Scientist: The target is a YdhG-like domain-containing protein from Ornithinimicrobiaceae. Its site spans loops, strands and a little helix, and the binder is an antibody Fv.

Target: MAQGEAVTAYLDSLPPTARERVELIRARVHATAPGLGEKISYGILTFTLDGRTVCYTAGYARHVAVYPLPDVSGDPDLAERMAPYVSGRGTLKFPHGAALPLDLVGDVAAAHLARLRGAGTA

Starting binder: VH: QVQLVQSGAEVKKPGASVKVSCKASGYTFTDIPIHWVRQAPGQGLEWMGYIFQLFGRIKYNEKFKGKATMTSDTSASTAYMELSSLRSDDTAVYYCARPTYGYVYLAYWGQGTTVTVSS VL: DIVMTQSPSTLSASVGDRVTITCKASQSIYKELAWYQQKPGKAPKLLISDATKLQSGVPSRFSGSGSGTEFTLTISSLQPDDFATYFCQQYYDDSWTFGQGTKLEIK

Structure prediction before any mutation:
Amino acid sequence: MAQGEAVTAYLDSLPPTARERVELIRARVHATAPGLGEKISYGILTFTLDGRTVCYTAGYARHVAVYPLPDVSGDPDLAERMAPYVSGRGTLKFPHGAALPLDLVGDVAAAHLARLRGAGTA
Amino acid sequence: QVQLVQSGAEVKKPGASVKVSCKASGYTFTDIPIHWVRQAPGQGLEWMGYIFQLFGRIKYNEKFKGKATMTSDTSASTAYMELSSLRSDDTAVYYCARPTYGYVYLAYWGQGTTVTVSS
Amino acid sequence: DIVMTQSPSTLSASVGDRVTITCKASQSIYKELAWYQQKPGKAPKLLISDATKLQSGVPSRFSGSGSGTEFTLTISSLQPDDFATYFCQQYYDDSWTFGQGTKLEIK
Repeated sequence: MAQGEAVTAYLDSLPPTARERVELIRARVHATAPGLGEKISYGILTFTLDGRTVCYTAGYARHVAVYPLPDVSGDPDLAERMAPYVSGRGTLKFPHGAALPLDLVGDVAAAHLARLRGAGTA
Repeated sequence: QVQLVQSGAEVKKPGASVKVSCKASGYTFTDIPIHWVRQAPGQGLEWMGYIFQLFGRIKYNEKFKGKATMTSDTSASTAYMELSSLRSDDTAVYYCARPTYGYVYLAYWGQGTTVTVSS
Repeated sequence: DIVMTQSPSTLSASVGDRVTITCKASQSIYKELAWYQQKPGKAPKLLISDATKLQSGVPSRFSGSGSGTEFTLTISSLQPDDFATYFCQQYYDDSWTFGQGTKLEIK
């Protein structure tokens, strides 16, 4: 199955609200930088640049999520903006009942992209 | 530096169970999946599955469903694989492995744990 | 399930030879293939990722090529340290399937 077909199949499996919100996240992440790709890794939608994982997103019955948390050690403003959505150790969780903060999602993706230029992390 | 250190060799009788450990260090344990790979004596490598704590996701190769149980202890940065109802054909070396951050191919490997099942 | 088939199963060669090992996928995996080297009693070592990307610390005599369904690992001038078993692995789908291995024996 081609990766585009795998992505479509994943989206088709989601509840309607989750699908809509994952698609909004999808569009906003692609708007962050040209040349981003997509695949399914570990069962969820994965954004890539030159074969490297940028971040993940998934839809669920009552929320959508973005994984993992970016490194914000040099960006206290982003850390503060993320704080209401941090769930557990590495999840940004966005309940369906609240507005989806797409500007935050874009800045999170940009932070992940910036980290990819760091030392090749283990 | 990244290390995966596995528990020592085990000798078991048929019908018993065994729990192999894989202690991770040098990175944030929950952010990167741990895979398990089997190698029977003189045979090739078989992927058994992964555990990825970040998503709360475990996936098994269908061949090992019901045989293998993967768990982890995040406070100890340790992944486990338990094999139940052991048979002689479960005799193998069992590896844990993880990808490089941002990739899915397996760059870091534990030293392997030999499990011998004999009557 | 994606099946990975390696050939040959065993290969004998002399130091200095150019060696080619082939891996075939049962369906297109694009470039999502890795090559591993395994010496007796040791864990596998990643040599090449994404069909062609040589890993850090791996000698430049190793190279990979191919895409789609057919892939090769080449050792341009075989050295005594290259005696090992070589495995391909696909990661295109969420199943991480290995080839059955190629044992490289040095004459």

How do they meet?

Colleague: All structures and binding effects here are predicted by computer, with none measured at the bench. HC and LC mark the binder's heavy and light chains, each numbered sequentially; unprefixed residues are the target's. Target Y42, on a loop, is surrounded by HC P33, HC H35, HC Y50, HC F52, HC F55, LC D94 and LC W96. HC CDR3 reaches R52, T53 and R115, while LC E32 forms a salt bridge with K39. We compare each mutant with the parent, the best design so far.

Scientist: What does HC F55I do, in CDR2?

Colleague: It is expected to help, and becomes the parent. The phenylalanine lies against Y42, I44, Y56 and Y67. Isoleucine keeps all but Y56, which HC F52 picks up. A smaller, branched hydrophobe may let the neighboring side chains share this patch more comfortably.

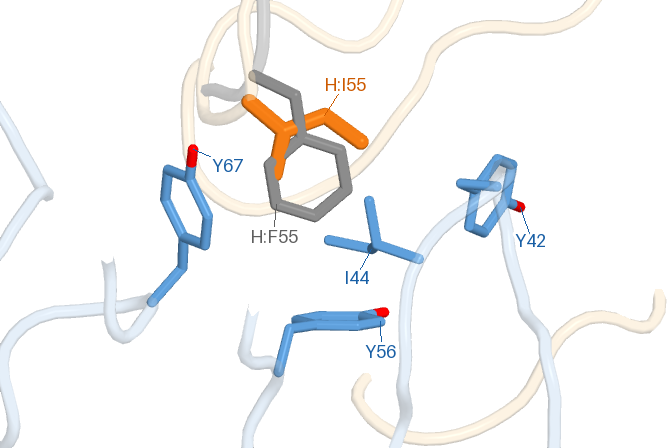
HC F55I, with the old side chain gray, the new one orange, and target Y42, I44, Y56 and Y67 blue. The close-ups each come from a single predicted structure, whose polar contacts are dashed; some don't hold up in repeat predictions, and the text doesn't count them.

Scientist: And HC R57H, in the same loop?

Colleague: The score is about level, so the parent stays. Arginine rests on Y42 and hydrogen-bonds to its backbone. Histidine keeps only the bond, suggesting that the extra packing adds little.

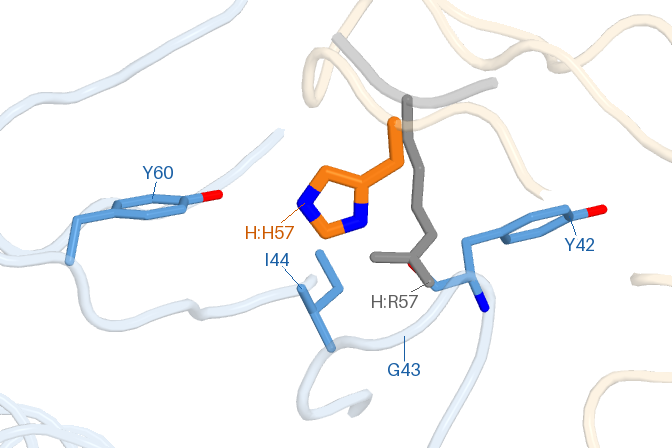
HC R57H beside target Y42, G43, I44 and Y60.

Scientist: What about HC F52L with HC I55K?

Colleague: That is a large predicted loss. HC L52 gives up Y42 and Y56, and HC K55 retains only Y67. The binder shifts, forming some contacts elsewhere but pulling HC L54 off Y67, P68 and G90. A charge probably suits this hydrophobic patch poorly, though this mutant alone cannot separate the swaps.

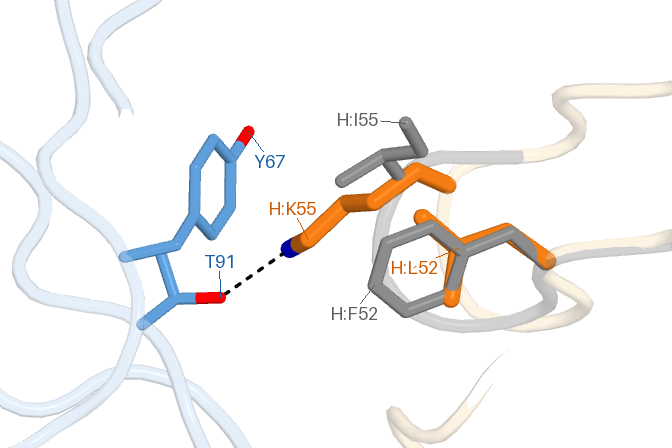
HC F52L and HC I55K with target Y67 and T91, the old binder laid onto the new pose.

Scientist: How does HC F52V fare?

Colleague: It is inferior by the score. Valine still touches Y42 but misses Y56, and HC I55 loses Y42 and I44. The ring seems both to span the target tyrosines and to support its neighbor's packing.

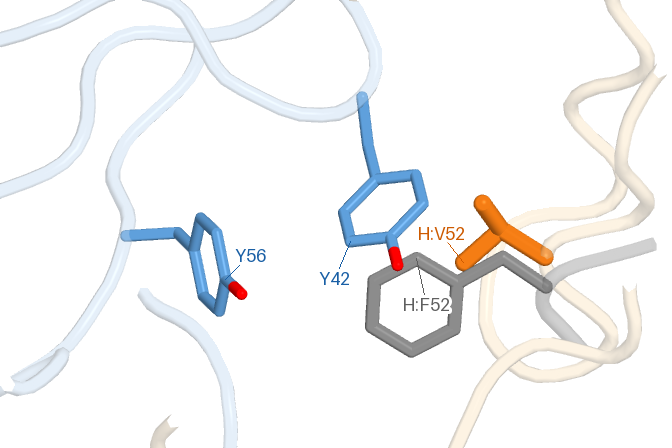
HC F52V with target Y42 and Y56.

Scientist: Suppose we pair HC P99M with LC W96Y, one in each CDR3?

Colleague: Together they are expected to hurt badly. Methionine presses against Y42, which the proline only grazes, but LC Y96 hardly reaches it, unlike the tryptophan. LC D94 also loses its packing on Y42 and its hydrogen bonds to the Y42 and G43 backbone. The new contact apparently cannot make up for this, and either swap could be responsible.

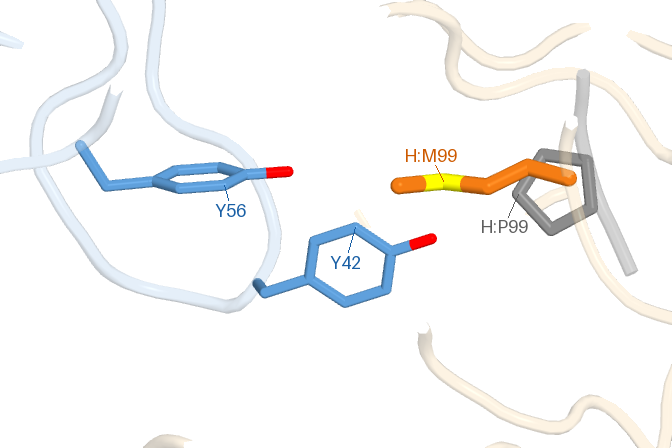
HC P99M with target Y42 and Y56.

Scientist: And HC F52L by itself?

Colleague: A predicted loss, though smaller than with HC I55K alongside, so the lysine probably adds damage. Like valine, leucine keeps Y42 and drops Y56. HC H35 also loses its hydrogen bond and packing with Y42, and LC Y92 leaves M1. Hydrophobicity alone seems insufficient here.

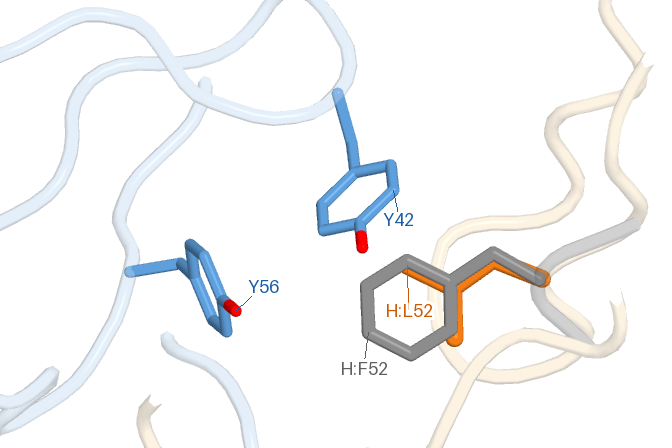
HC F52L with target Y42 and Y56.

Scientist: What happens with HC P33N in CDR1 plus HC Y103S in CDR3?

Colleague: That mutant is far inferior by the score. In the parent, the proline sits against Y42 and the tyrosine against R52. Small polar replacements might weaken both contacts, but the mutant cannot be placed reliably on the target, so its contacts and each swap's share are unknown.

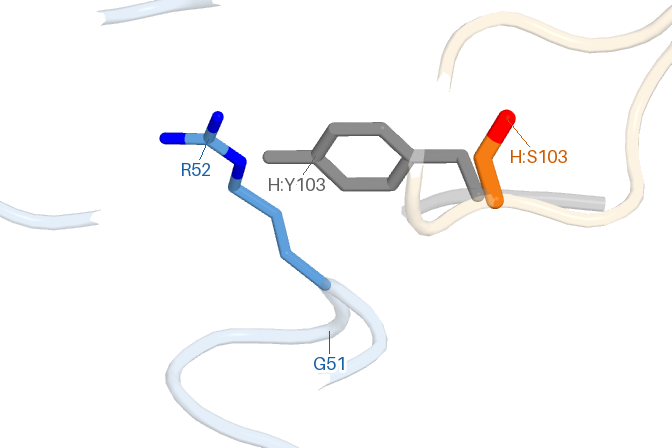
HC Y103S with target G51 and R52.

Scientist: What of HC I55N?

Colleague: It brings a large predicted loss. Asparagine trades isoleucine's packing on Y42, I44 and Y67 for contact with Y60 and a hydrogen bond to the Y42 backbone. The binder moves, and although HC CDR3 gains contacts, HC F52 leaves Y56 and HC L54 leaves P68 and G90. As with lysine, polarity looks ill suited to this patch.

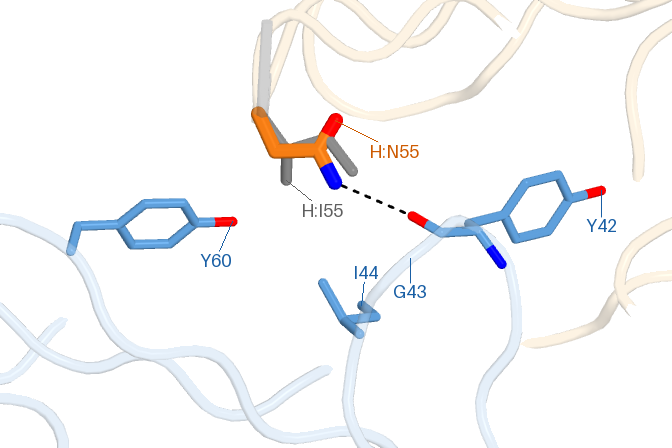
HC I55N with target Y42, G43, I44 and Y60, the old binder laid onto the new pose.

Scientist: And HC Y103Q?

Colleague: It is expected to hurt. Glutamine still lies against R52, while LC Y92 loses its hydrogen bond to the Q3 backbone. An aromatic face may be the better partner for arginine's flat, charged group.

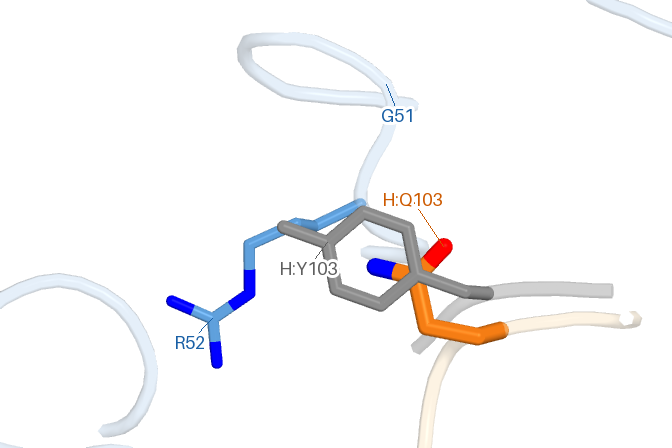
HC Y103Q with target G51 and R52.

Scientist: What does HC D31L do, in CDR1?

Colleague: It gives a predicted gain and joins HC F55I in the parent. Aspartate has no lasting target contact, whereas leucine just brushes P68. A nonpolar group may suit that proline better than a charge does, but so faint a contact explains little.

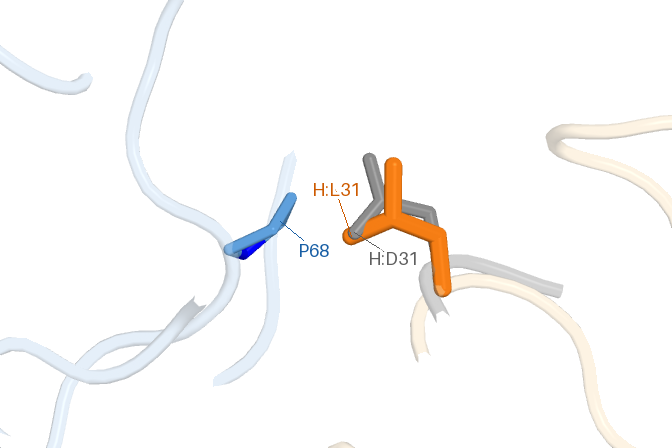
HC D31L with target P68.

Scientist: How does HC Y103Q fare on this parent?

Colleague: Here the predicted loss is large. Glutamine keeps R52 and adds a hydrogen bond to the T53 backbone. Despite new packing elsewhere, HC F52 loses Y56, HC R98 loses its bond to A122, and HC Y101 leaves T121. LC K53 also comes near R52, where the positive charges may repel. An added hydrogen bond need not improve the whole interface.

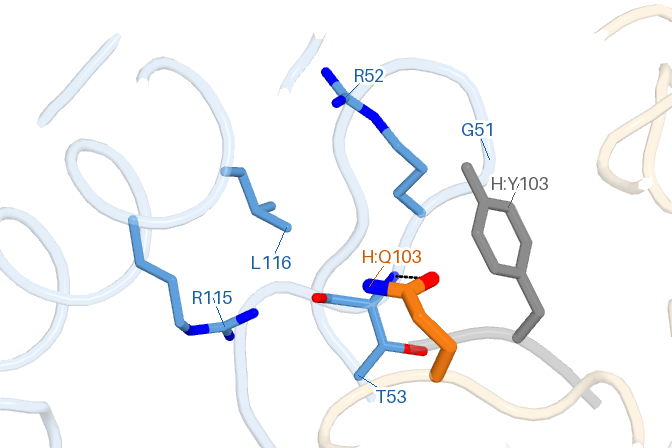
HC Y103Q with target G51, R52, T53, R115 and L116.

Scientist: What about HC P33I?

Colleague: By the score it is far inferior. Proline nestles against Y42, but with isoleucine the modelled complex is too uncertain to read. Proline's compact, rigid ring may shape this side of the pocket, which would also fit the mutant carrying HC P33N.

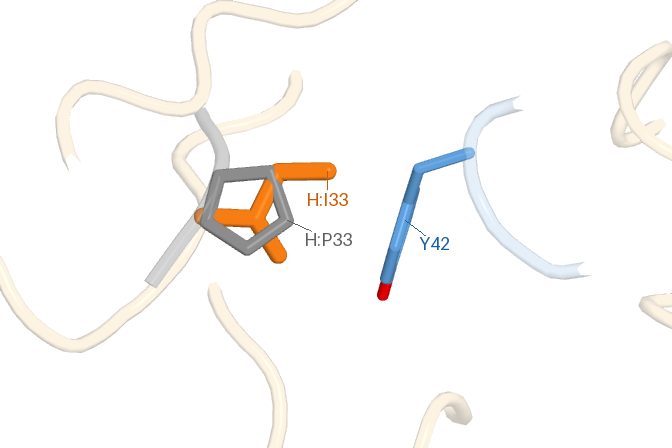
HC P33I with target Y42.

Scientist: And LC Y30E in CDR1 with LC S95Y in CDR3?

Colleague: The pair is superior by the score, and both swaps are carried forward. LC Y30 skims A2, and the glutamate skims Q3 instead; neither residue at LC 95 holds a target contact. HC R98 and HC Y101 lose their contacts with the target's tail, T121 and A122. These changes don't explain the gain, and neither swap can be credited alone.

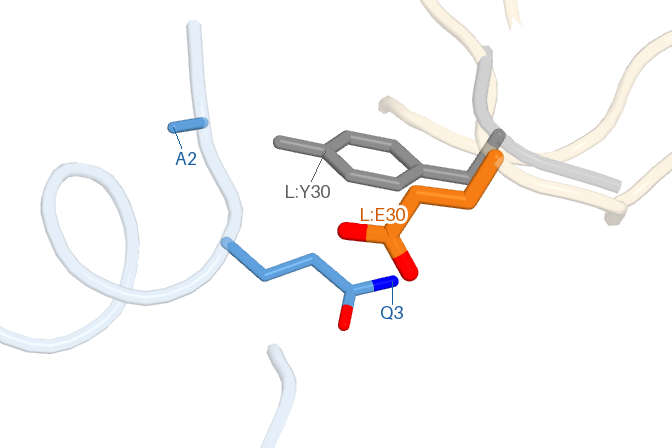
LC Y30E with target A2 and Q3.

Scientist: What does HC Y50V do, in CDR2?

Colleague: It is expected to hurt greatly, so the parent stands. Valine touches Y42 as the tyrosine does, but HC H35 and HC V104 stop packing against it. The larger ring probably helps hold the pocket together.

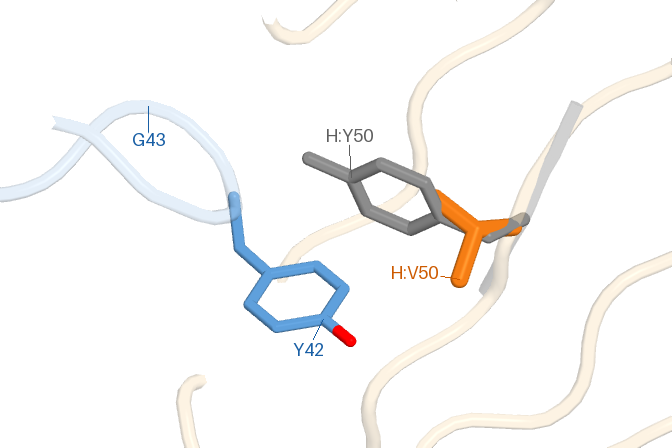
HC Y50V with target Y42 and G43.

Scientist: Which design is best overall?

Colleague: The one with HC F55I, HC D31L, LC Y30E and LC S95Y. It is far superior to the start by the score, and its interface is predicted with confidence.

Its sequence: VH: QVQLVQSGAEVKKPGASVKVSCKASGYTFTLIPIHWVRQAPGQGLEWMGYIFQLIGRIKYNEKFKGKATMTSDTSASTAYMELSSLRSDDTAVYYCARPTYGYVYLAYWGQGTTVTVSS VL: DIVMTQSPSTLSASVGDRVTITCKASQSIEKELAWYQQKPGKAPKLLISDATKLQSGVPSRFSGSGSGTEFTLTISSLQPDDFATYFCQQYYDDYWTFGQGTKLEIK

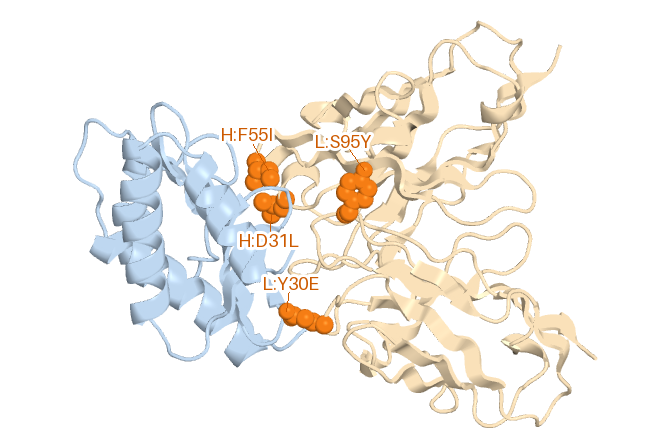
The final complex, target pale blue and binder pale orange, with side chains that differ from the start as orange spheres.

Scientist: So what does this target want from a binder?

Colleague: The predictions favor a largely aromatic pocket around Y42, with proline at HC 33, tyrosine at HC 50, and phenylalanine at HC 52 reaching across to Y56. HC H35, LC D94 and LC W96 line it too, though no swap isolates them. HC 55 does best with a branched hydrophobe against I44 and Y67, and HC 103 with an aromatic ring against R52. At HC 57, either arginine or histidine supplies the bond to the Y42 backbone.

At the edges, they favor leucine at HC 31 and the pair LC E30 and LC Y95, for less certain reasons. They argue against polar or charged residues at HC 55, replacing HC P33, and removing the rings at HC 50, HC 52 or HC 103, even when the replacement still touches the target.